The helical face of this phasin protein from Sphingomonadales posed a mixed chemical problem: a binder had to cover methionines, leucines and small side chains while accommodating the polar and charged groups among them. All structures and binding outcomes described here were computed, and none was measured.

The target sequence was: MLNERKRAAAPIAKSINEVEASLNATMKHMGELMSNIANARMAPGTRMPLTAGMDASEKLLDAATGVTQTYRTVVEAHADLAQDQADIGLKAVSWGDNHECPPMGDAEEQPAPQLRAV

The starting minibinder, 72 residues long, was: SKFLEKLKKFLNSLPDKFLVQMLSGMVENPDYKELVREVAEDRVEAWKEEGDEEALKRFKNGEELIKFVREQ

The predicted pose of the binder on its target:
Amino acid sequence: MLNERKRAAAPIAKSINEVEASLNATMKHMGELMSNIANARMAPGTRMPLTAGMDASEKLLDAATGVTQTYRTVVEAHADLAQDQADIGLKAVSWGDNHECPPMGDAEEQPAPQLRAV
Amino acid sequence: SKFLEKLKKFLNSLPDKFLVQMLSGMVENPDYKELVREVAEDRVEAWKEEGDEEALKRFKNGEELIKFVREQ
Repeated sequence: MLNERKRAAAPIAKSINEVEASLNATMKHMGELMSNIANARMAPGTRMPLTAGMDASEKLLDAATGVTQTYRTVVEAHADLAQDQADIGLKAVSWGDNHECPPMGDAEEQPAPQLRAV
Repeated sequence: SKFLEKLKKFLNSLPDKFLVQMLSGMVENPDYKELVREVAEDRVEAWKEEGDEEALKRFKNGEELIKFVREQ
């Protein structure tokens, strides 16, 4: 019974952490894309400059705003899932402290608390 | 520039983690050097205004934040 709930929760935690990691990677790629657009405007002969770079960059800001809102919503859903597990009456029963343990492994990949602190 | 001011406002609005990720894609571009410096200093100033003691223990100024960004 507790083992069945633990088994069902682990794929959910893994998947939502993967979603959050993908959104973080997308933001890094957005920064790189903006940088590459700027570089292309300065490339005088080996590559055609992206001459529409300012219009594209504004649309990409709109897209990045949407990604940010998506991320906030996913983080809220993650918190709701954590609260649901607590509400089901999962007492703090230690199973050898291998909770697939978001605080141990996934917290490092999801350093949002540390980034908030920073 | 008008675009750079819009970009600065956007970057300043980001959650901390997203800011670090987006800056990490931009930090090596000299065209964004001043923007990155200003945004990093604005973020540290925001932490001071919010009283975010844990952030300030880790990053005392914008240059320390930029160093972390470059390592990402």

The binder's first helix laid Phe3, Leu7 and Phe10 around target Leu61, its second ran along target Leu23 to Gly31, and the following loop and third helix reached target Met34 to Asn39. Each mutant was compared with its parent, the best design up to that point.

K17E/Y32V changed binder Lys17, which rested on target Asn24, and binder Tyr32, which covered target Met34, Ser35 and Ala38 and hydrogen-bonded to the Met34 backbone. The predicted verdict was neutral, and the parent stayed. Glu17 had no steady partner, and Val32 touched only target Ser35. The binder shifted, bringing its Phe3 onto target Met34, Ile37 and Ala38, which may have offset contacts lost elsewhere.

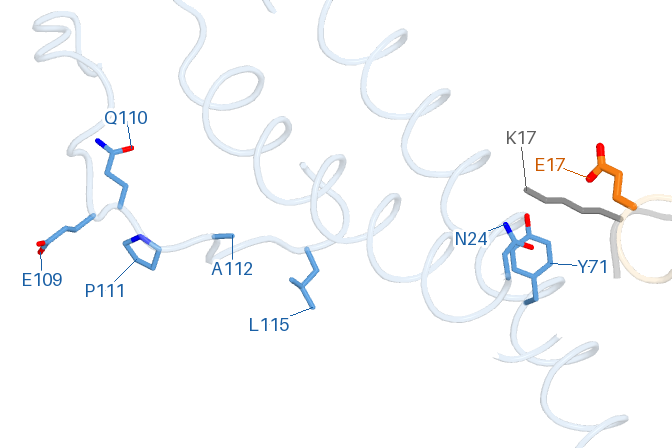
K17E near target Asn24 and Tyr71, with the old side chain gray, the new one orange and target residues blue. Only one of the repeated predictions is pictured each time, with dashes for its possible hydrogen bonds; the discussion ignores those that don't recur across predictions.

F18Y added a hydroxyl to binder Phe18, which sat in the second helix against target Leu23, Asn24, Met27, Val67, Thr68 and Tyr71. Predicted binding worsened. The mutant could not be placed reliably, but this largely nonpolar pocket plausibly lacked the room or the hydrogen-bond partner that a buried hydroxyl needs.

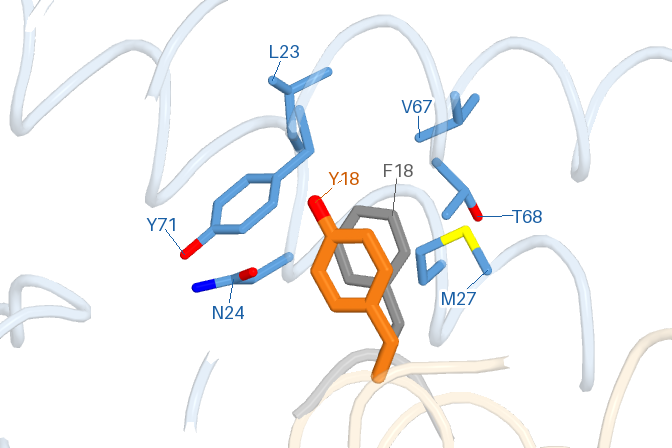
F18Y among target Leu23, Asn24, Met27, Val67, Thr68 and Tyr71.

M26Q/Y32N put amides in place of binder Met26, which lay over target Gly31, and binder Tyr32, beside target Met34. Carrying both, the binder formed a weaker modelled interaction than the parent. No dependable pose emerged. Losing nonpolar cover over this stretch of helix was a likely cost, though neither mutation could be blamed alone.

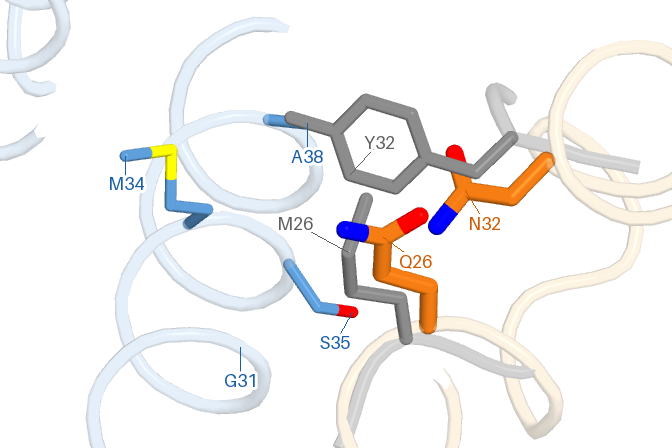
M26Q/Y32N laid onto the parent's pose, with target Gly31, Met34, Ser35 and Ala38.

K17T/M26S put short, hydroxyl-bearing side chains at the second-helix positions that had touched target Asn24 and Gly31. Following these mutations, the binder was expected to bind less tightly. Its placement was uncertain. Serine may have been too small and polar to cover the glycine, but the threonine's share was unknown.

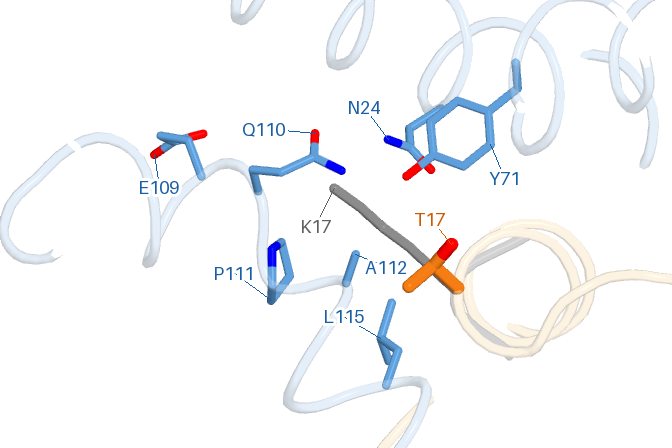
K17T laid onto the parent's pose, near target Asn24 and Tyr71.

F18I/F59N replaced binder Phe18, in the pocket between target Met27 and Tyr71, and binder Phe59, a loop residue without steady target contact. Against the target, this mutant showed a loss in computed affinity. No convincing arrangement was found. Beta-branched isoleucine might have suited the helix or pocket poorly, and removing Phe59 might have carried its own cost.

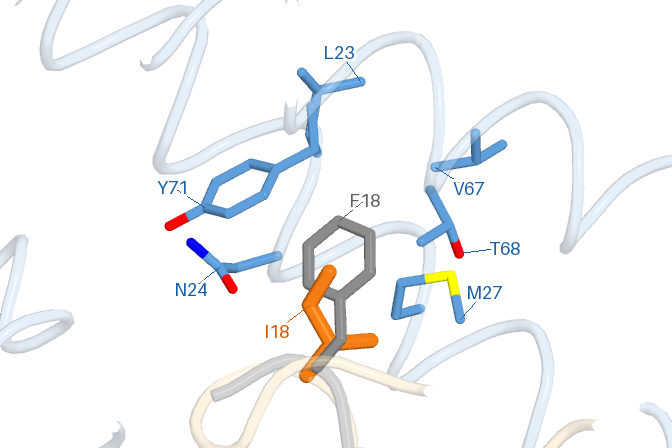
F18I superimposed on the parent's pose, among target Leu23, Met27, Thr68 and Tyr71.

D16N/Q21S altered the binder's second helix at Asp16, which had no steady partner, and Gln21, which leaned on target Asn24, Met27 and Lys28. Predicted affinity increased, and this mutant became the parent. In a shifted pose, Asn16 hydrogen-bonded to the backbone of target Pro113 and touched Gln114, while Ser21 hydrogen-bonded to target Asn24 and still met Lys28. Binder Pro15 moved from target Thr68 to Tyr71. Either the lost charge or the shorter side chain could have let the helix settle better.

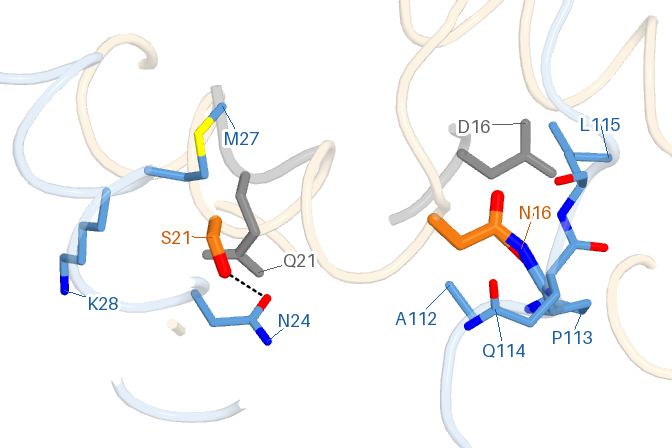
D16N/Q21S with target Asn24, Met27, Lys28, Pro113 and Gln114.

D31Y replaced binder Asp31, a third-helix residue that only grazed target Ala38 and Met42. The computed verdict was a gain, and the mutation was carried forward. Tyr31 packed against both residues, probably because a ring suited their nonpolar surfaces better than a carboxylate. Nearby, target Ser35 gained a hydrogen bond from the backbone of binder Gly25 and lost one from binder Asn29.

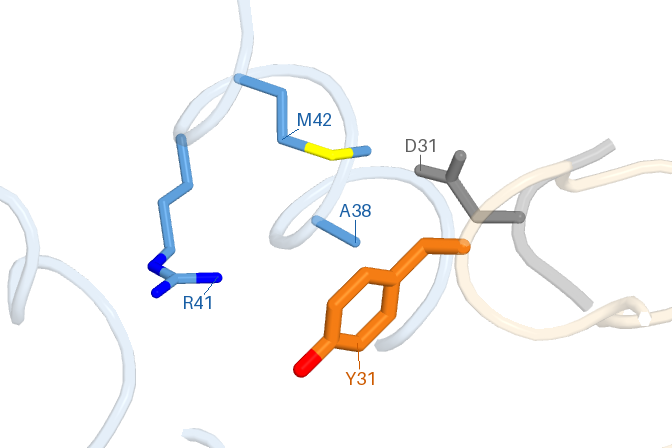
D31Y beside target Ala38, Arg41 and Met42.

S21W/N29L changed binder Ser21, hydrogen-bonded to target Asn24, and the binder's loop residue Asn29, bonded to target Asn39 and the Ser35 backbone. Modelled binding worsened greatly, and no trustworthy pose remained. Tryptophan may have crowded the target helix, and leucine's side chain could not replace asparagine's hydrogen bonds, but the effects were not separated.

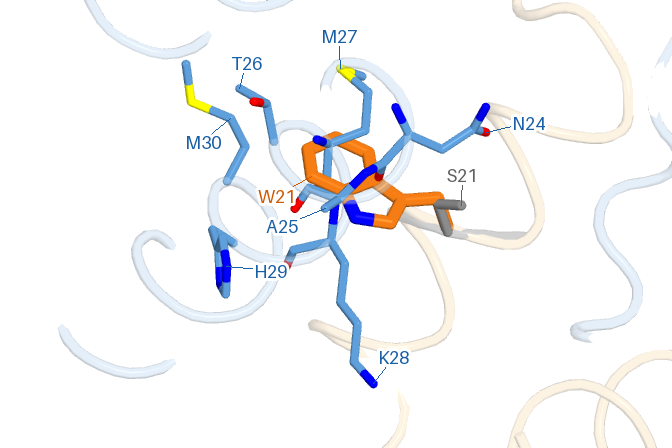
S21W laid onto the parent's pose, along target Asn24 to Met30.

K17P put proline near the start of the binder's second helix, where lysine had rested on target Asn24. Following this mutation, the binder was expected to bind about as tightly as the parent, which was kept. The pose shifted, and Pro17 merely brushed target Asn24 and Tyr71. A helix's first turn often accepts proline, and the lysine contact seemed dispensable.

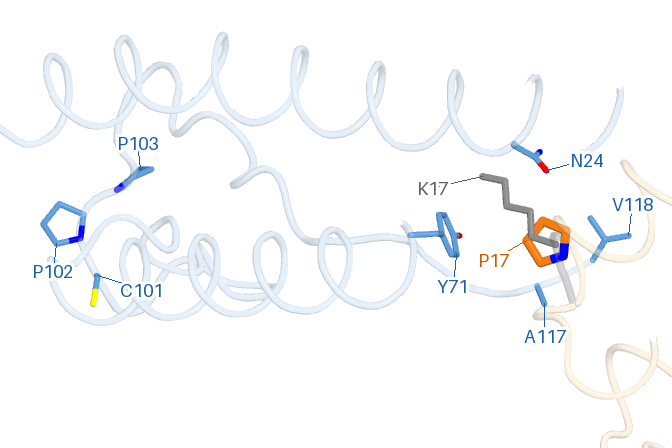
K17P near target Asn24, Tyr71 and Cys101 to Pro103.

F59S removed the ring of binder Phe59, which had no lasting contact with the target. Carrying serine there, the binder formed a far weaker predicted interaction. Ser59 had no steady partner either, but hydrogen bonds disappeared between binder Tyr32 and target Met34 and between binder Gln72 and target Lys28. Contacts at the mutated position did not explain the result; the ring may have supported the binder's own fold.

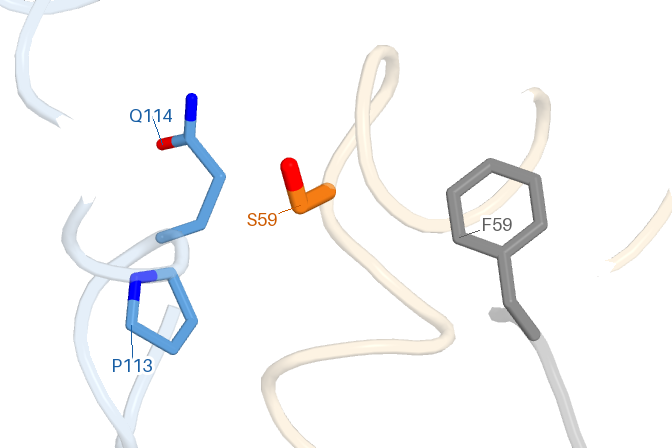
F59S with the parent laid onto the mutant's pose, showing target Pro113 and Gln114.

M26H exchanged the binder methionine lying over target Gly31 for a polar ring. Against the target, the mutant showed a large loss in predicted affinity. His26 touched target Gly31 and Met34, and binder Asn29 regained a hydrogen bond to target Ser35, but binder Leu7 and Tyr32 both lost hold of Met34. Histidine appeared to gain its contact by displacing better partners.

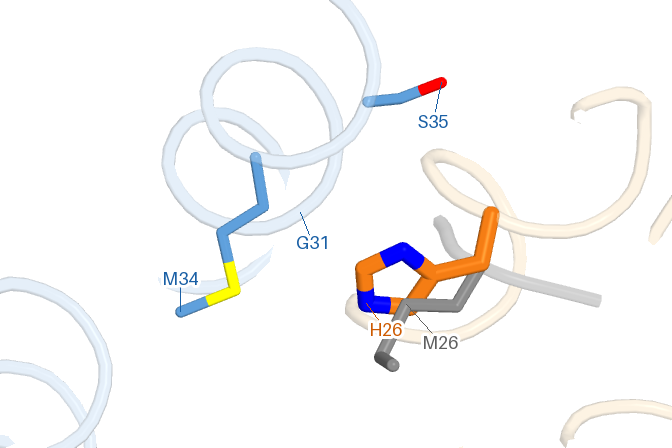
M26H against target Gly31, Met34 and Ser35.

Y32F/R58Q took the hydroxyl from binder Tyr32, which touched target Met34 and bonded to its backbone, and changed binder Arg58, a fourth-helix residue without steady target contact. Computed affinity roughly matched that of the parent, which stayed. Phe32 covered target Met34, Ser35 and Ala38 without the hydrogen bond, suggesting that packing could stand in for it.

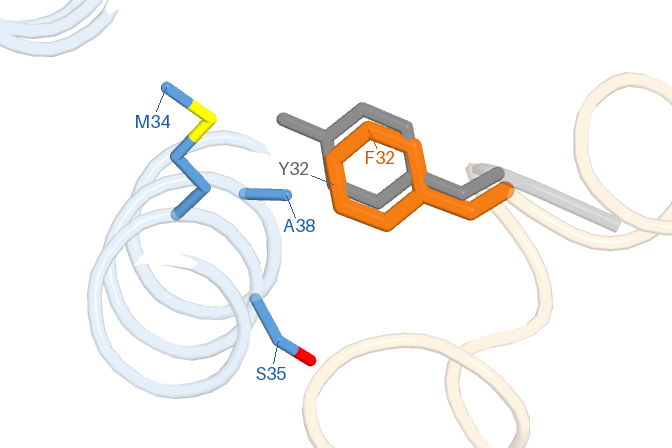
Y32F against target Met34, Ser35 and Ala38.

Y31N swapped the binder ring covering target Ala38 and Met42 for a small amide. The predicted verdict was a loss. Asn31 still reached Met42 but no longer Ala38. Together with the earlier aspartate, this suggested that short polar side chains served the patch poorly, whether charged or not.

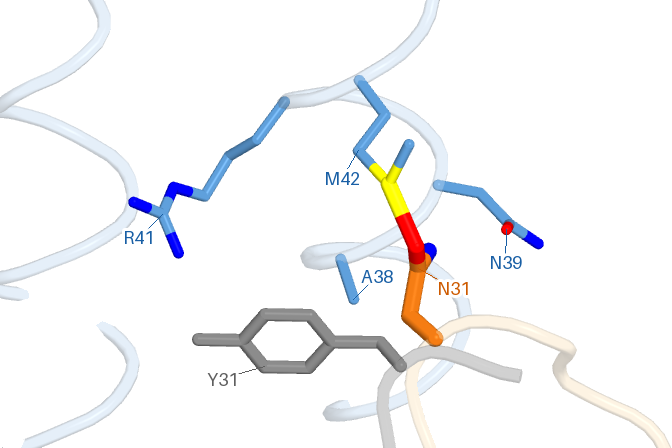
Y31N beside target Ala38, Asn39, Arg41 and Met42.

N16E/E50D changed binder Asn16, which in this parent only skimmed target Pro103, and binder Glu50, in the third helix with no steady partner. Modelled binding held, and the parent was retained. Neither new residue engaged the target steadily, and binder Gln72 lost its backbone bond to target Lys28. Tolerance of an acid at position 16 hinted that neither neutrality nor the earlier bond to target Pro113 was essential.

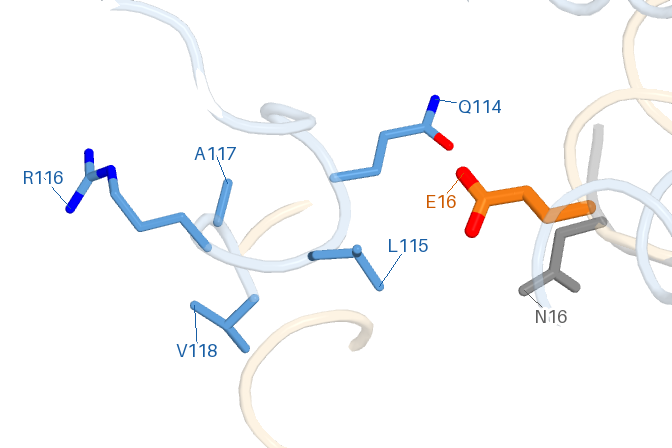
N16E with target residues Gln114 to Val118.

K17P/F18M replaced binder Lys17, on target Asn24, and binder Phe18, in the pocket lined by target Leu23, Met27, Val67 and Tyr71. Following these mutations, the binder was predicted to bind more tightly, and it became the parent. Met18 kept the ring's partners except Val67 and formed a backbone hydrogen bond to target Asn24, while binder Ser21 traded a hydrogen bond to that residue for packing. Pro17 made only glancing contacts. Since K17P alone had been neutral, methionine probably made the difference, at least beside proline, perhaps by flexing to fit the pocket.

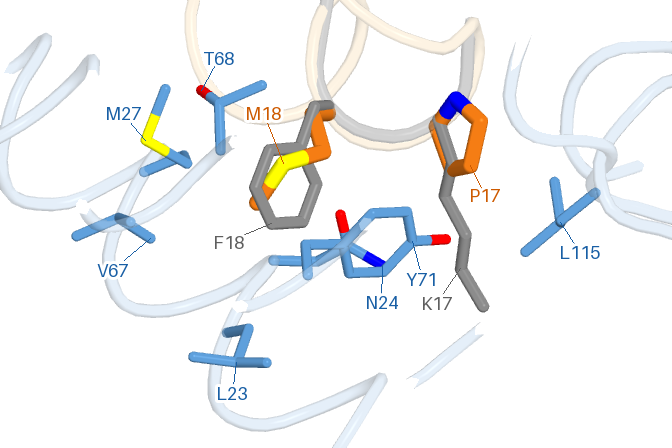
K17P/F18M among target Leu23, Asn24, Met27, Val67, Thr68, Tyr71 and Leu115.

M26L put a branched aliphatic side chain where binder Met26 covered target Gly31. Carrying it, the binder formed a predicted interaction about equal to the parent's, and methionine stayed. Leu26 kept the Gly31 contact, although binder Tyr32 lost target Ala38. Nonpolar character and similar size apparently sufficed here.

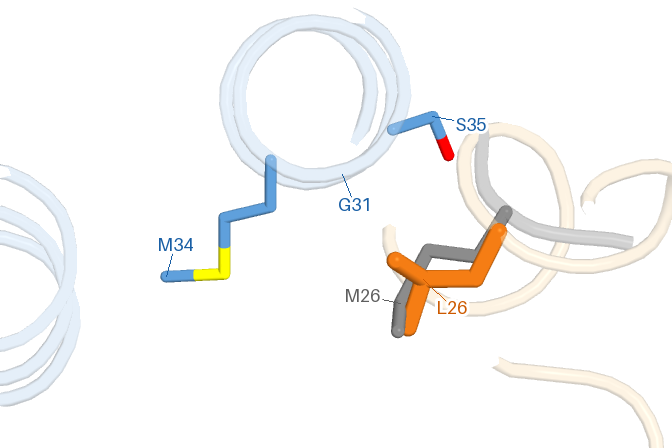
M26L against target Gly31, Met34 and Ser35.

The best design overall carried D16N/K17P/F18M/Q21S/D31Y. It ranked far above the start in predicted binding, and its interface was modelled with confidence.

Its sequence was: SKFLEKLKKFLNSLPNPMLVSMLSGMVENPYYKELVREVAEDRVEAWKEEGDEEALKRFKNGEELIKFVREQ

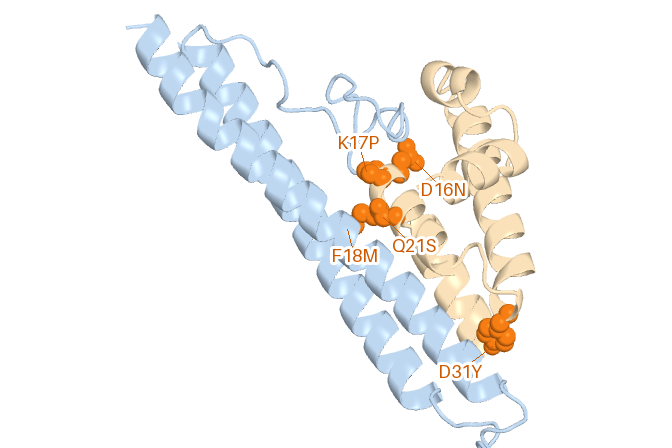
The final complex, with the target pale blue, the binder pale orange and side chains differing from the start as orange spheres.

Overall, the predictions favored nonpolar cover along the target helices: methionine at binder position 18, beside Pro17, for the pocket around target Met27 and Tyr71; methionine or leucine at 26 over target Gly31; and tyrosine at 31 against target Ala38. Binder position 32 accepted tyrosine or phenylalanine on target Met34, and positions 16 and 17 were fairly permissive. The favored design also kept small polar Ser21 at target Asn24 and hydrogen-bonding Asn29 at target Ser35 and Asn39, though neither was tested alone. Binder Phe3, Phe10 and Leu14 supplied further packing, and Lys6 a salt bridge to target Glu58, but these were never varied. The predictions disfavored tyrosine at binder position 18, polar side chains at 26, short polar ones at 31, bulky hydrophobic ones at 21 and 29 together, and removal of Phe59, despite its lack of steady target contact.